# Mutating a nanobody against a Gp49-like protein

The surface covered by this nanobody lay across the strands of a Gp49-like protein (family PF05973) from Eubacteriales. It combined exposed backbone, an acidic loop and aromatic side chains, with helices at its margins. Every structure here was modeled, so read each effect on binding as a prediction.

Target sequence: MYNIYFYKDKDGKEPVAEYIIGLSDKKDKDSRIKLNKIRDYIKVLSEYGTKAGEPYLKHLDGDIWELRPLRDRILFVGWKNGSFVLLHQFMKKTQKTPKREIEKAKRELSDLIERGMNYE

Starting nanobody: QVQLVESGGGLVQPGGRLRLSCAASGFIFSISSMQWYRQSPGTERELVAAIFGLNGYTDYGDSVKGRFTISRDNAKTTVYLEMNSLKPEDTATYYCSAGYGGTQYWGRGTQVTVSS

Predicted structure:
């Protein structure tokens, strides 16, 4: 079992958590389907880690991995003490993850390292 | 150009040990997660072990935990898999893997056979 944490930037914002809350506040069918799938895939990551493999997750670049619920993509990194940190979400528009999203995730990881974040 | 070259596979008796190596190039090795996968005929490829660039944190498949150890040498840009207490069910082709630029790359693989 792996602990799952949400990245919090230096301004106190949590991109993934805020996206999930936004989905839970909406009443439409599509938001409910997205929310359920995201929860299922986070549970898979918590239970199996990176060994869950495709179709759930994929290694992208450096330490950046991506969780793949439907058309949502959640970039994440392995962290201390058997944990994962979910960095940010974007919607898939092409088959290949955009370079800008990978670069953003690398900046988020650098921020985690610089601030020495301890989760728990 | 990403290149991953495995070596160290072979035939070994049950209870034996092997050490696999994967020489890597074409990306910044020291900040990259590296993985070992394996595949037996008629099965899907499965993750055996992963090692993260950040502090060298490691993750293992349940069937190999406690018996296998992944490690890395950043100066040699090489990842290792130390396999102890080998069992016949560990027989497979072992692949080194890494993601770069949004693509997951694979070596050719090295065969490990555990048999009397």
């Amino acid at each position: 079992m792996y602990n799952i944490y949400f990245y919090k930037d230096k301004d106190g914002k949590e991109p993934v958590a805020e996206y999930i809350i936004g989905l839970s506040d909406k009443k439409d069918k599509d938001s409910r389907i997205k929310l359920n799938k995201i929860r299922d895939y986070i549970k898979v990551l918590s239970e199996y880690g990176t060994k869950a493999g495709e179709p759930y997750l994929k290694h992208l670049d450096g330490d950046i991995w991506e969780l793949r619920p439907l058309r949502d993509r959640i970039l994440f990194v392995g962290w201390k003490n058997g944990s994962f940190v979910l960095l940010h979400q974007f919607m898939k528009k092409t088959q290949k993850t955009p370079k800008r999203e990978i670069e953003k995730a690398k900046r988020e990881l650098s921020d985690l390292i610089e601030r020495g974040m301890n989760y728990e | 150009q990403v290149q991953l070259v495995e070596s160290g596979g072979g035939l070994v008796q049950p209870g034996g040990r092997l050490r696999l190596s994967c020489a890597a190039s074409g990306f910044i090795f020291s900040i990259s997660s590296m993985q070992w996968y394996r595949q037996s005929p008629g099965t899907e490829r499965e993750l055996v072990a992963a090692i993260f660039g950040l502090n060298g944190y490691t993750d293992y498949g349940d069937s190999v935990k406690g018996r296998f150890t992944i490690s890395r040498d950043n100066a040699k840009t090489t990842v290792y898999l130390e396999m102890n207490s080998l069992k016949p069910e560990d027989t497979a082709t072992y692949y080194c893997s890494a993601g770069y630029g949004g693509t997951q790359y694979w070596g050719r693989g090295t065969q490990v056979t555990v048999s009397s």

Numbering is sequential along each chain, without an antibody scheme. Initially, the binder's CDR3 ran along target K58 to D61, CDR1 and CDR2 met around target D63, and CDR2 extended to target Y2 and T50. Each variant was made from the current lead, the best design so far, and compared with it.

## G99Q

The model said G99Q weakened the interface. The backbone of binder G99, in CDR3, had hydrogen-bonded to target H59. With glutamine, no reliable pose emerged, perhaps because a side chain did not fit there.

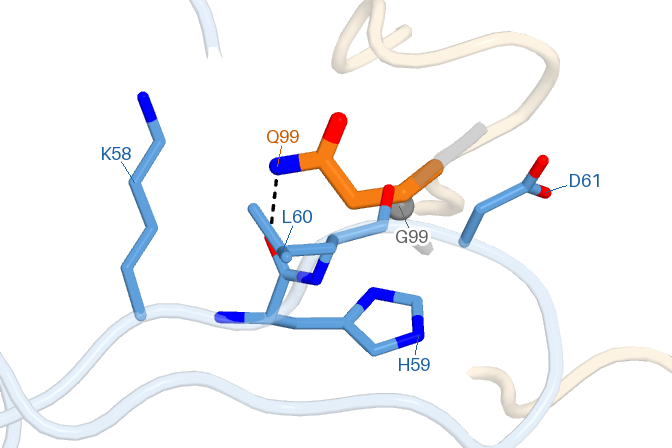
G99Q near target K58 to D61, with the old side chain gray, the new one orange and target residues blue. Only one of the repeated predictions is pictured each time, with dashes for its possible hydrogen bonds; a bond that most other predictions lack is treated as absent in the text.

## G53R

The G53R variant was predicted to bind worse. Binder G53, in CDR2, had offered a backbone hydrogen bond to target D63. Although arginine could in principle pair with that aspartate, the variant could not be placed confidently.

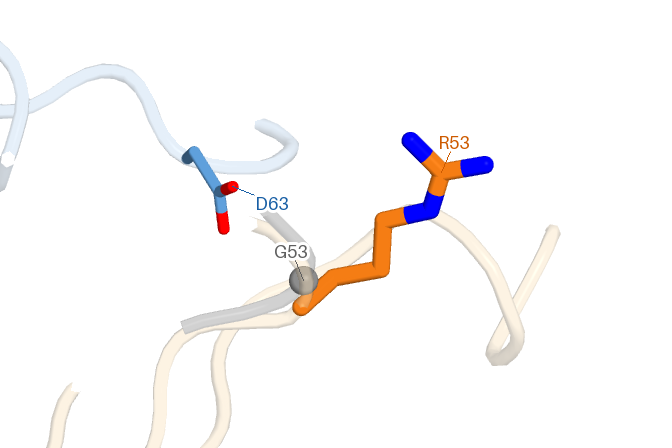
G53R beside target D63.

## D59E and Y100F

For predicted binding, D59E with Y100F was a step backward. Binder D59, in CDR2, had hydrogen-bonded to target Y2 and T50, while binder Y100 paired backbones with target L60. The new pose was uncertain, and neither mutation could be blamed alone.

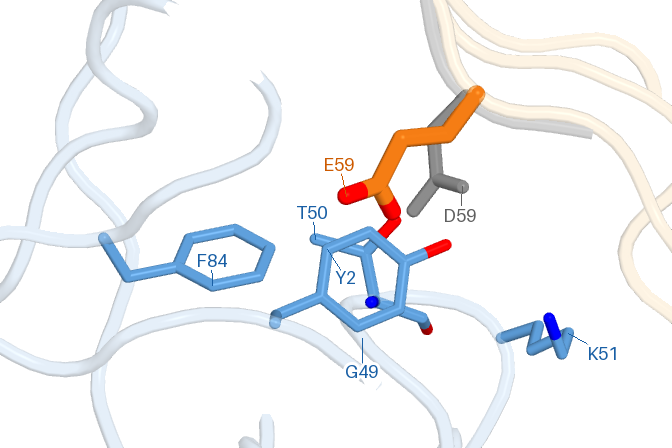
D59E near target Y2, T50 and K51, with the variant laid onto the earlier pose.

## D59Y

D59Y loosened the modeled interface, leaving no dependable pose. A bulky, neutral ring probably could not reproduce the short aspartate's hydrogen bonds to target Y2 and T50.

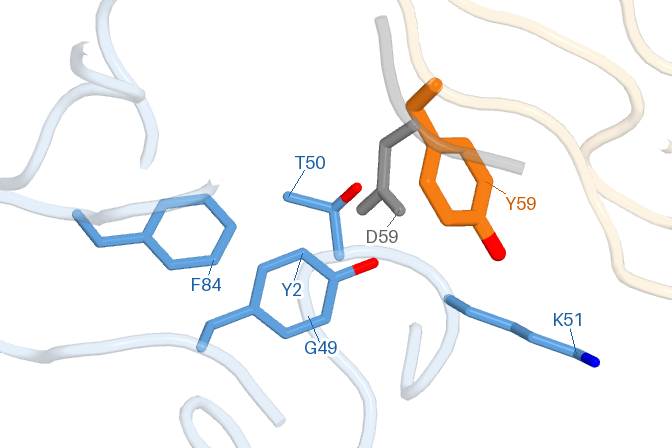
D59Y near target Y2, T50 and F84.

## Y57F

The Y57F variant was expected to bind better and became the current lead. In CDR2, tyrosine had rested against target G82, whereas phenylalanine also reached Y2, G78 and F84. Removing the hydroxyl apparently let the ring settle into this largely nonpolar patch. Binder S33 also gained a hydrogen bond to target W65.

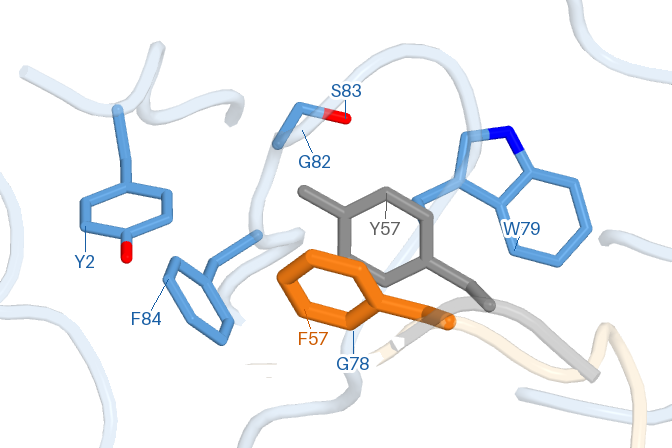
Y57F among target Y2, G78, G82 and F84.

## A98L and Y100V

In predicted binding, A98L with Y100V was an improvement, and both were kept. In CDR3, leucine only grazed target H59, as alanine had, and valine retained the backbone bond to target L60. Binder S32 lost contact with target G62. Valine favors extended backbones, which might have helped, but the contacts did not explain the gain.

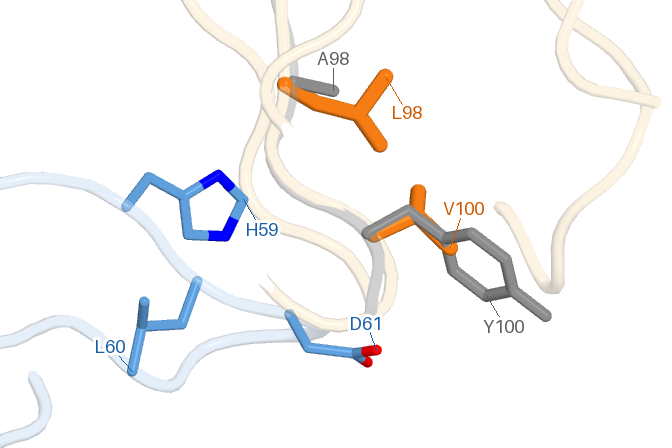
A98L and Y100V near target H59, L60 and D61.

## G53D and T103I

The model said G53D with T103I weakened the interface. Binder D53 kept its backbone bond to target D63 but brought like charges together. In CDR3, I103 replaced a hydrogen bond to target K96 with packing, and binder F52 lost contact with target V77. Repulsion was a plausible cause, though unproven in this pair.

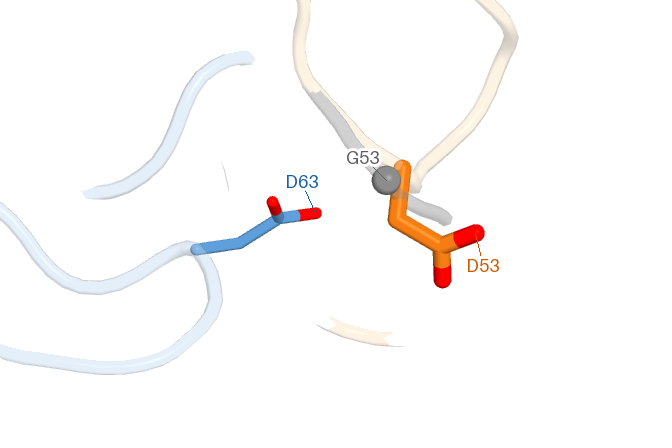
G53D beside target D63.

## I31T and L54V

The variant with I31T and L54V was predicted to bind better and became the current lead. In CDR1, threonine formed a backbone bond with target D63, which isoleucine had only brushed. In CDR2, valine kept its own backbone bond to D63 and packed against D63 and I113, where leucine had touched target L109. Either mutation could have helped by fitting more closely around the aspartate.

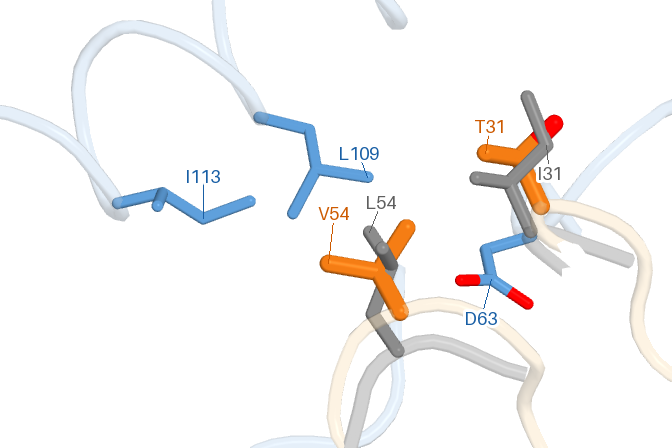
I31T and L54V, with target D63, L109 and I113.

## G101R and T103K

In computed binding, G101R with T103K was neither a gain nor a loss, so the current lead stayed. In CDR3, arginine kept glycine's backbone bonds to target L60 and D61. Lysine gave up threonine's hydrogen bond to target K96, suggesting that bond mattered little.

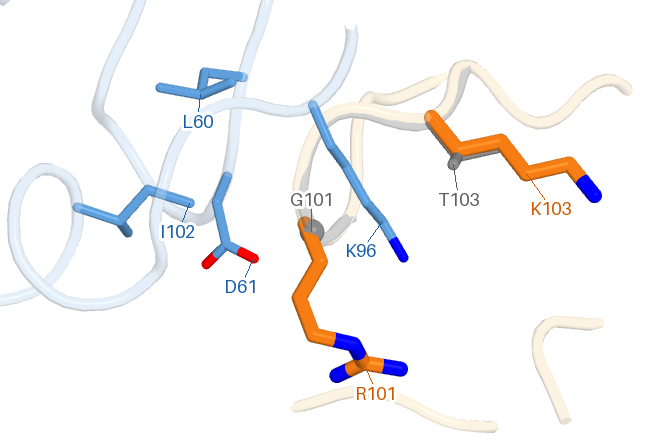
G101R and T103K near target L60, D61 and K96.

## L98A

The model said the reversion L98A left the interface about as strong, and leucine was retained. Both residues merely skimmed target H59, although binder G101 gained a backbone bond to target K96. This pointed to Y100V as the likelier source of the earlier paired gain.

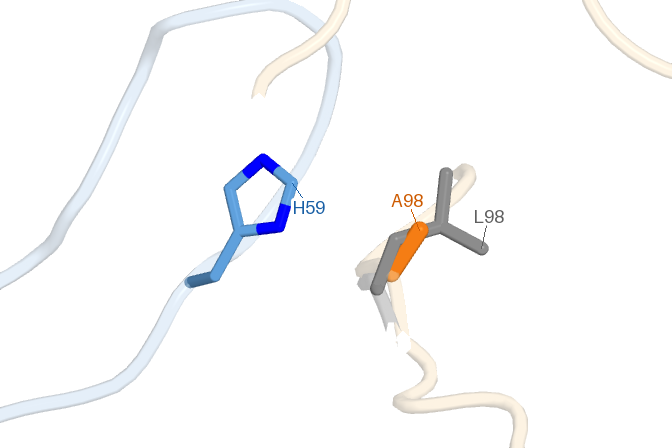
L98A beside target H59.

## T31G and F57L

The variant with T31G and F57L was expected to bind worse. Glycine preserved the backbone bond to target D63, but leucine reached only target F84, losing Y2, G78 and G82. Binder L47 and D59 also lost some packing. Removing the broad ring was the likelier cause, though it was not tested alone.

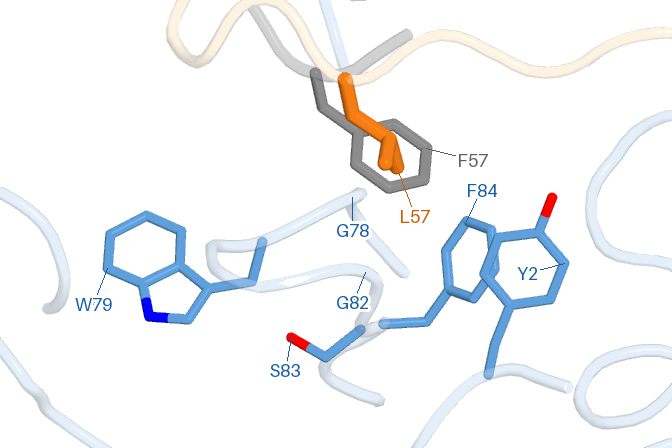
F57L among target Y2, G78, G82 and F84.

## G101R

Alone, G101R was neither an advance nor a setback in predicted binding and was not adopted. The backbone bonds to target L60 and D61 persisted, and arginine formed no salt bridge despite the nearby aspartate.

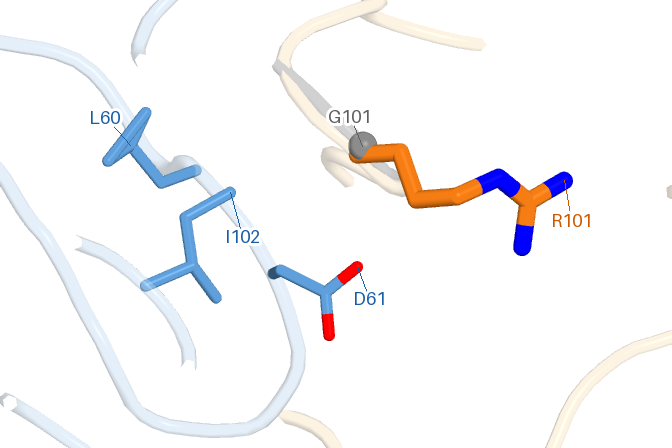
G101R near target L60, D61 and I102.

## S33V and V100K

The model said S33V with V100K greatly weakened the interface. In CDR1, valine kept serine's backbone bonds and packing but lost its side-chain hydrogen bonds to target D63 and W65. Lysine still paired backbones with target L60. The missing hydroxyl was the clearest suspect, although lysine may have contributed.

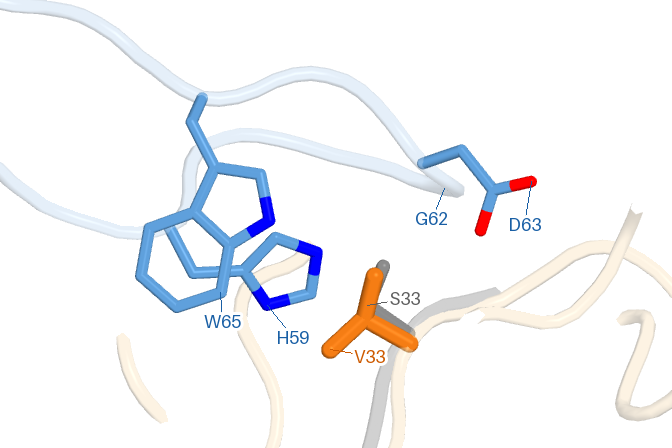
S33V among target H59, G62, D63 and W65.

## F52Y

The F52Y variant was predicted to bind far worse. In CDR2, phenylalanine had lain against target D63, W65, V77 and G78. Tyrosine left D63 and V77, touched F84 and hydrogen-bonded to T50. Binder S33 lost its bond to target W65, and binder D59 its bond to the T50 backbone, while gaining a salt bridge with target K51. The hydroxyl seemed to disrupt more than it added.

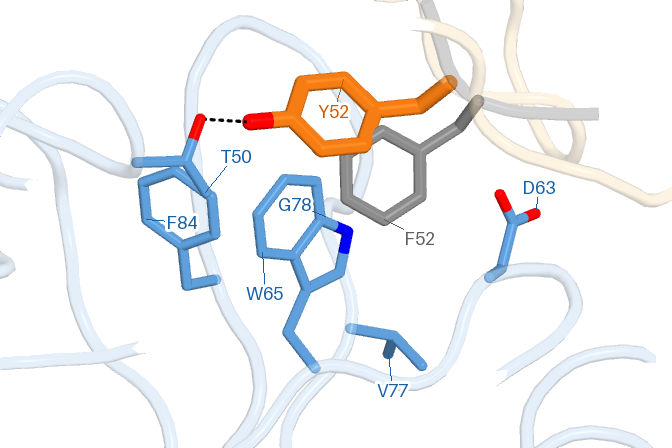
F52Y among target T50, D63, W65 and V77.

## N55T

For predicted binding, N55T was a step forward, and it joined the current lead. In CDR2, threonine kept asparagine's hydrogen bond to the target G78 backbone, packed on target W79 and added a backbone bond to target D63. Its hydroxyl and methyl seemed suited to this mixed surface. Binder T31 lost its bond to D63, while S33 gained one to the target G62 backbone.

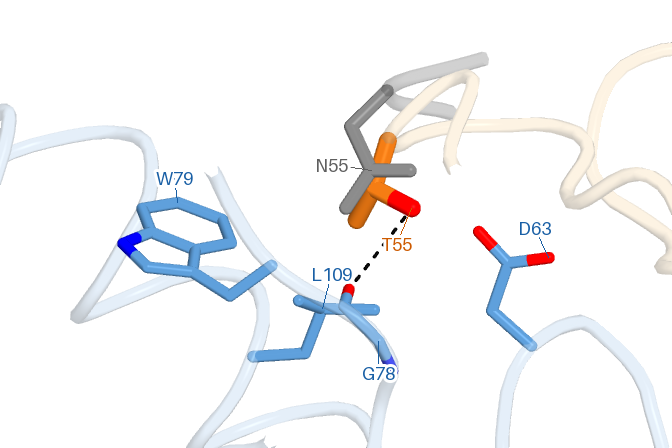
N55T near target D63, G78 and W79.

## F52Y and G101V

F52Y with G101V sharply weakened the modeled interface. This time tyrosine kept the ring's packing and hydrogen-bonded to target W65 and G78, but binder S33 lost W65 and binder T55 lost its bond to target D63. Valine kept its backbone bonds and touched target K99. Given its effect alone, F52Y was the probable cause.

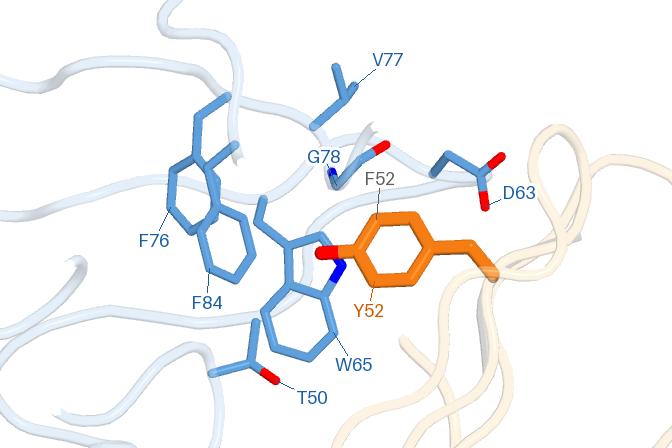
F52Y among target D63, W65, V77 and G78.

## D59I and L98Q

The variant with D59I and L98Q was expected to bind far worse. The pose shifted, and neither new residue held a stable target contact. Leucine had contributed little contact, so losing aspartate's hydrogen bonds to target Y2 and T50 was the likelier explanation.

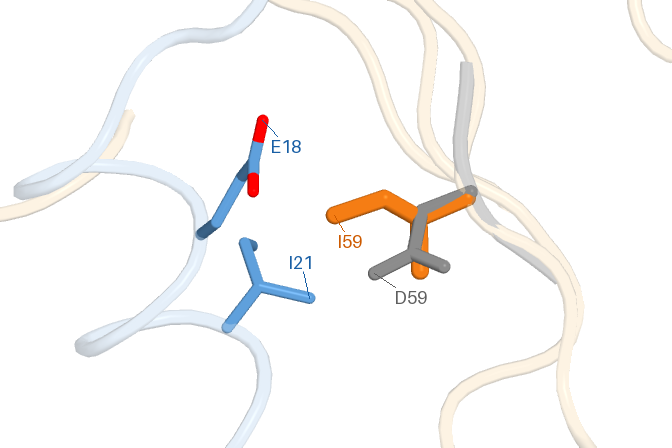
D59I with target E18 and I21, and the old binder laid onto the new pose.

## T31S and T103D

In computed binding, T31S with T103D was about level with the current lead and was not kept. Serine restored the backbone bond to target D63, and aspartate turned the hydrogen bond with target K96 into a salt bridge. Exposure to water may have limited their value.

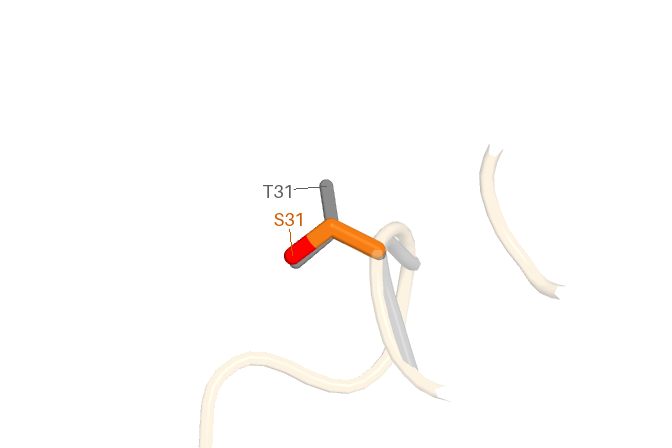
T31S, with no target residue close enough to draw.

## G99Y

The model said G99Y severely weakened the interface, and no trustworthy pose remained. As with glutamine, a side chain probably crowded the spot where glycine's backbone had bonded to target H59.

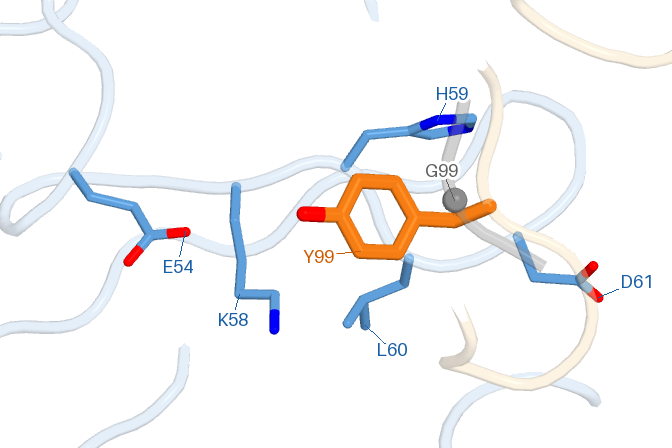
G99Y near target E54 and K58 to D61.

## What this target wants from a binder

The best design carried I31T, L54V, N55T, Y57F, A98L and Y100V. It had a confidently modeled interface and was predicted to bind far better than the start.

Final nanobody: QVQLVESGGGLVQPGGRLRLSCAASGFIFSTSSMQWYRQSPGTERELVAAIFGVTGFTDYGDSVKGRFTISRDNAKTTVYLEMNSLKPEDTATYYCSLGVGGTQYWGRGTQVTVSS

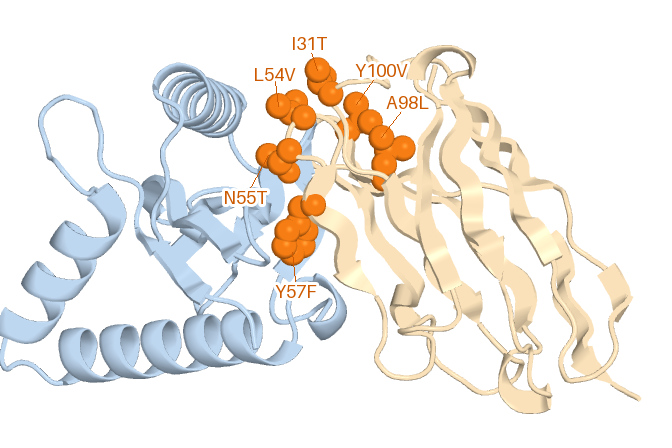
The final complex, with the target pale blue, the binder pale orange and changed side chains as orange spheres.

The predictions favored backbone pairing between CDR3 and target K58 to D61, with glycine at binder 99 and probably valine at 100. Around target D63, they favored backbone hydrogen bonds from compact binder residues: G53, T55 and, less certainly, V54. Binder S33 supplied a hydroxyl to target D63 and W65. Binder Q35 and the framework's L47 and D62 also made contacts but were never varied.

Phenylalanine was preferred at binder 52, against target W65 and V77, and at 57, against target Y2 and F84. At binder 59, a short aspartate suited target Y2 and T50. Binder positions 31, 98, 101 and 103 tolerated some substitutions.

The models argued against bulk at binder 99, charged side chains at 53, replacing S33 or D59, and adding a hydroxyl to either phenylalanine.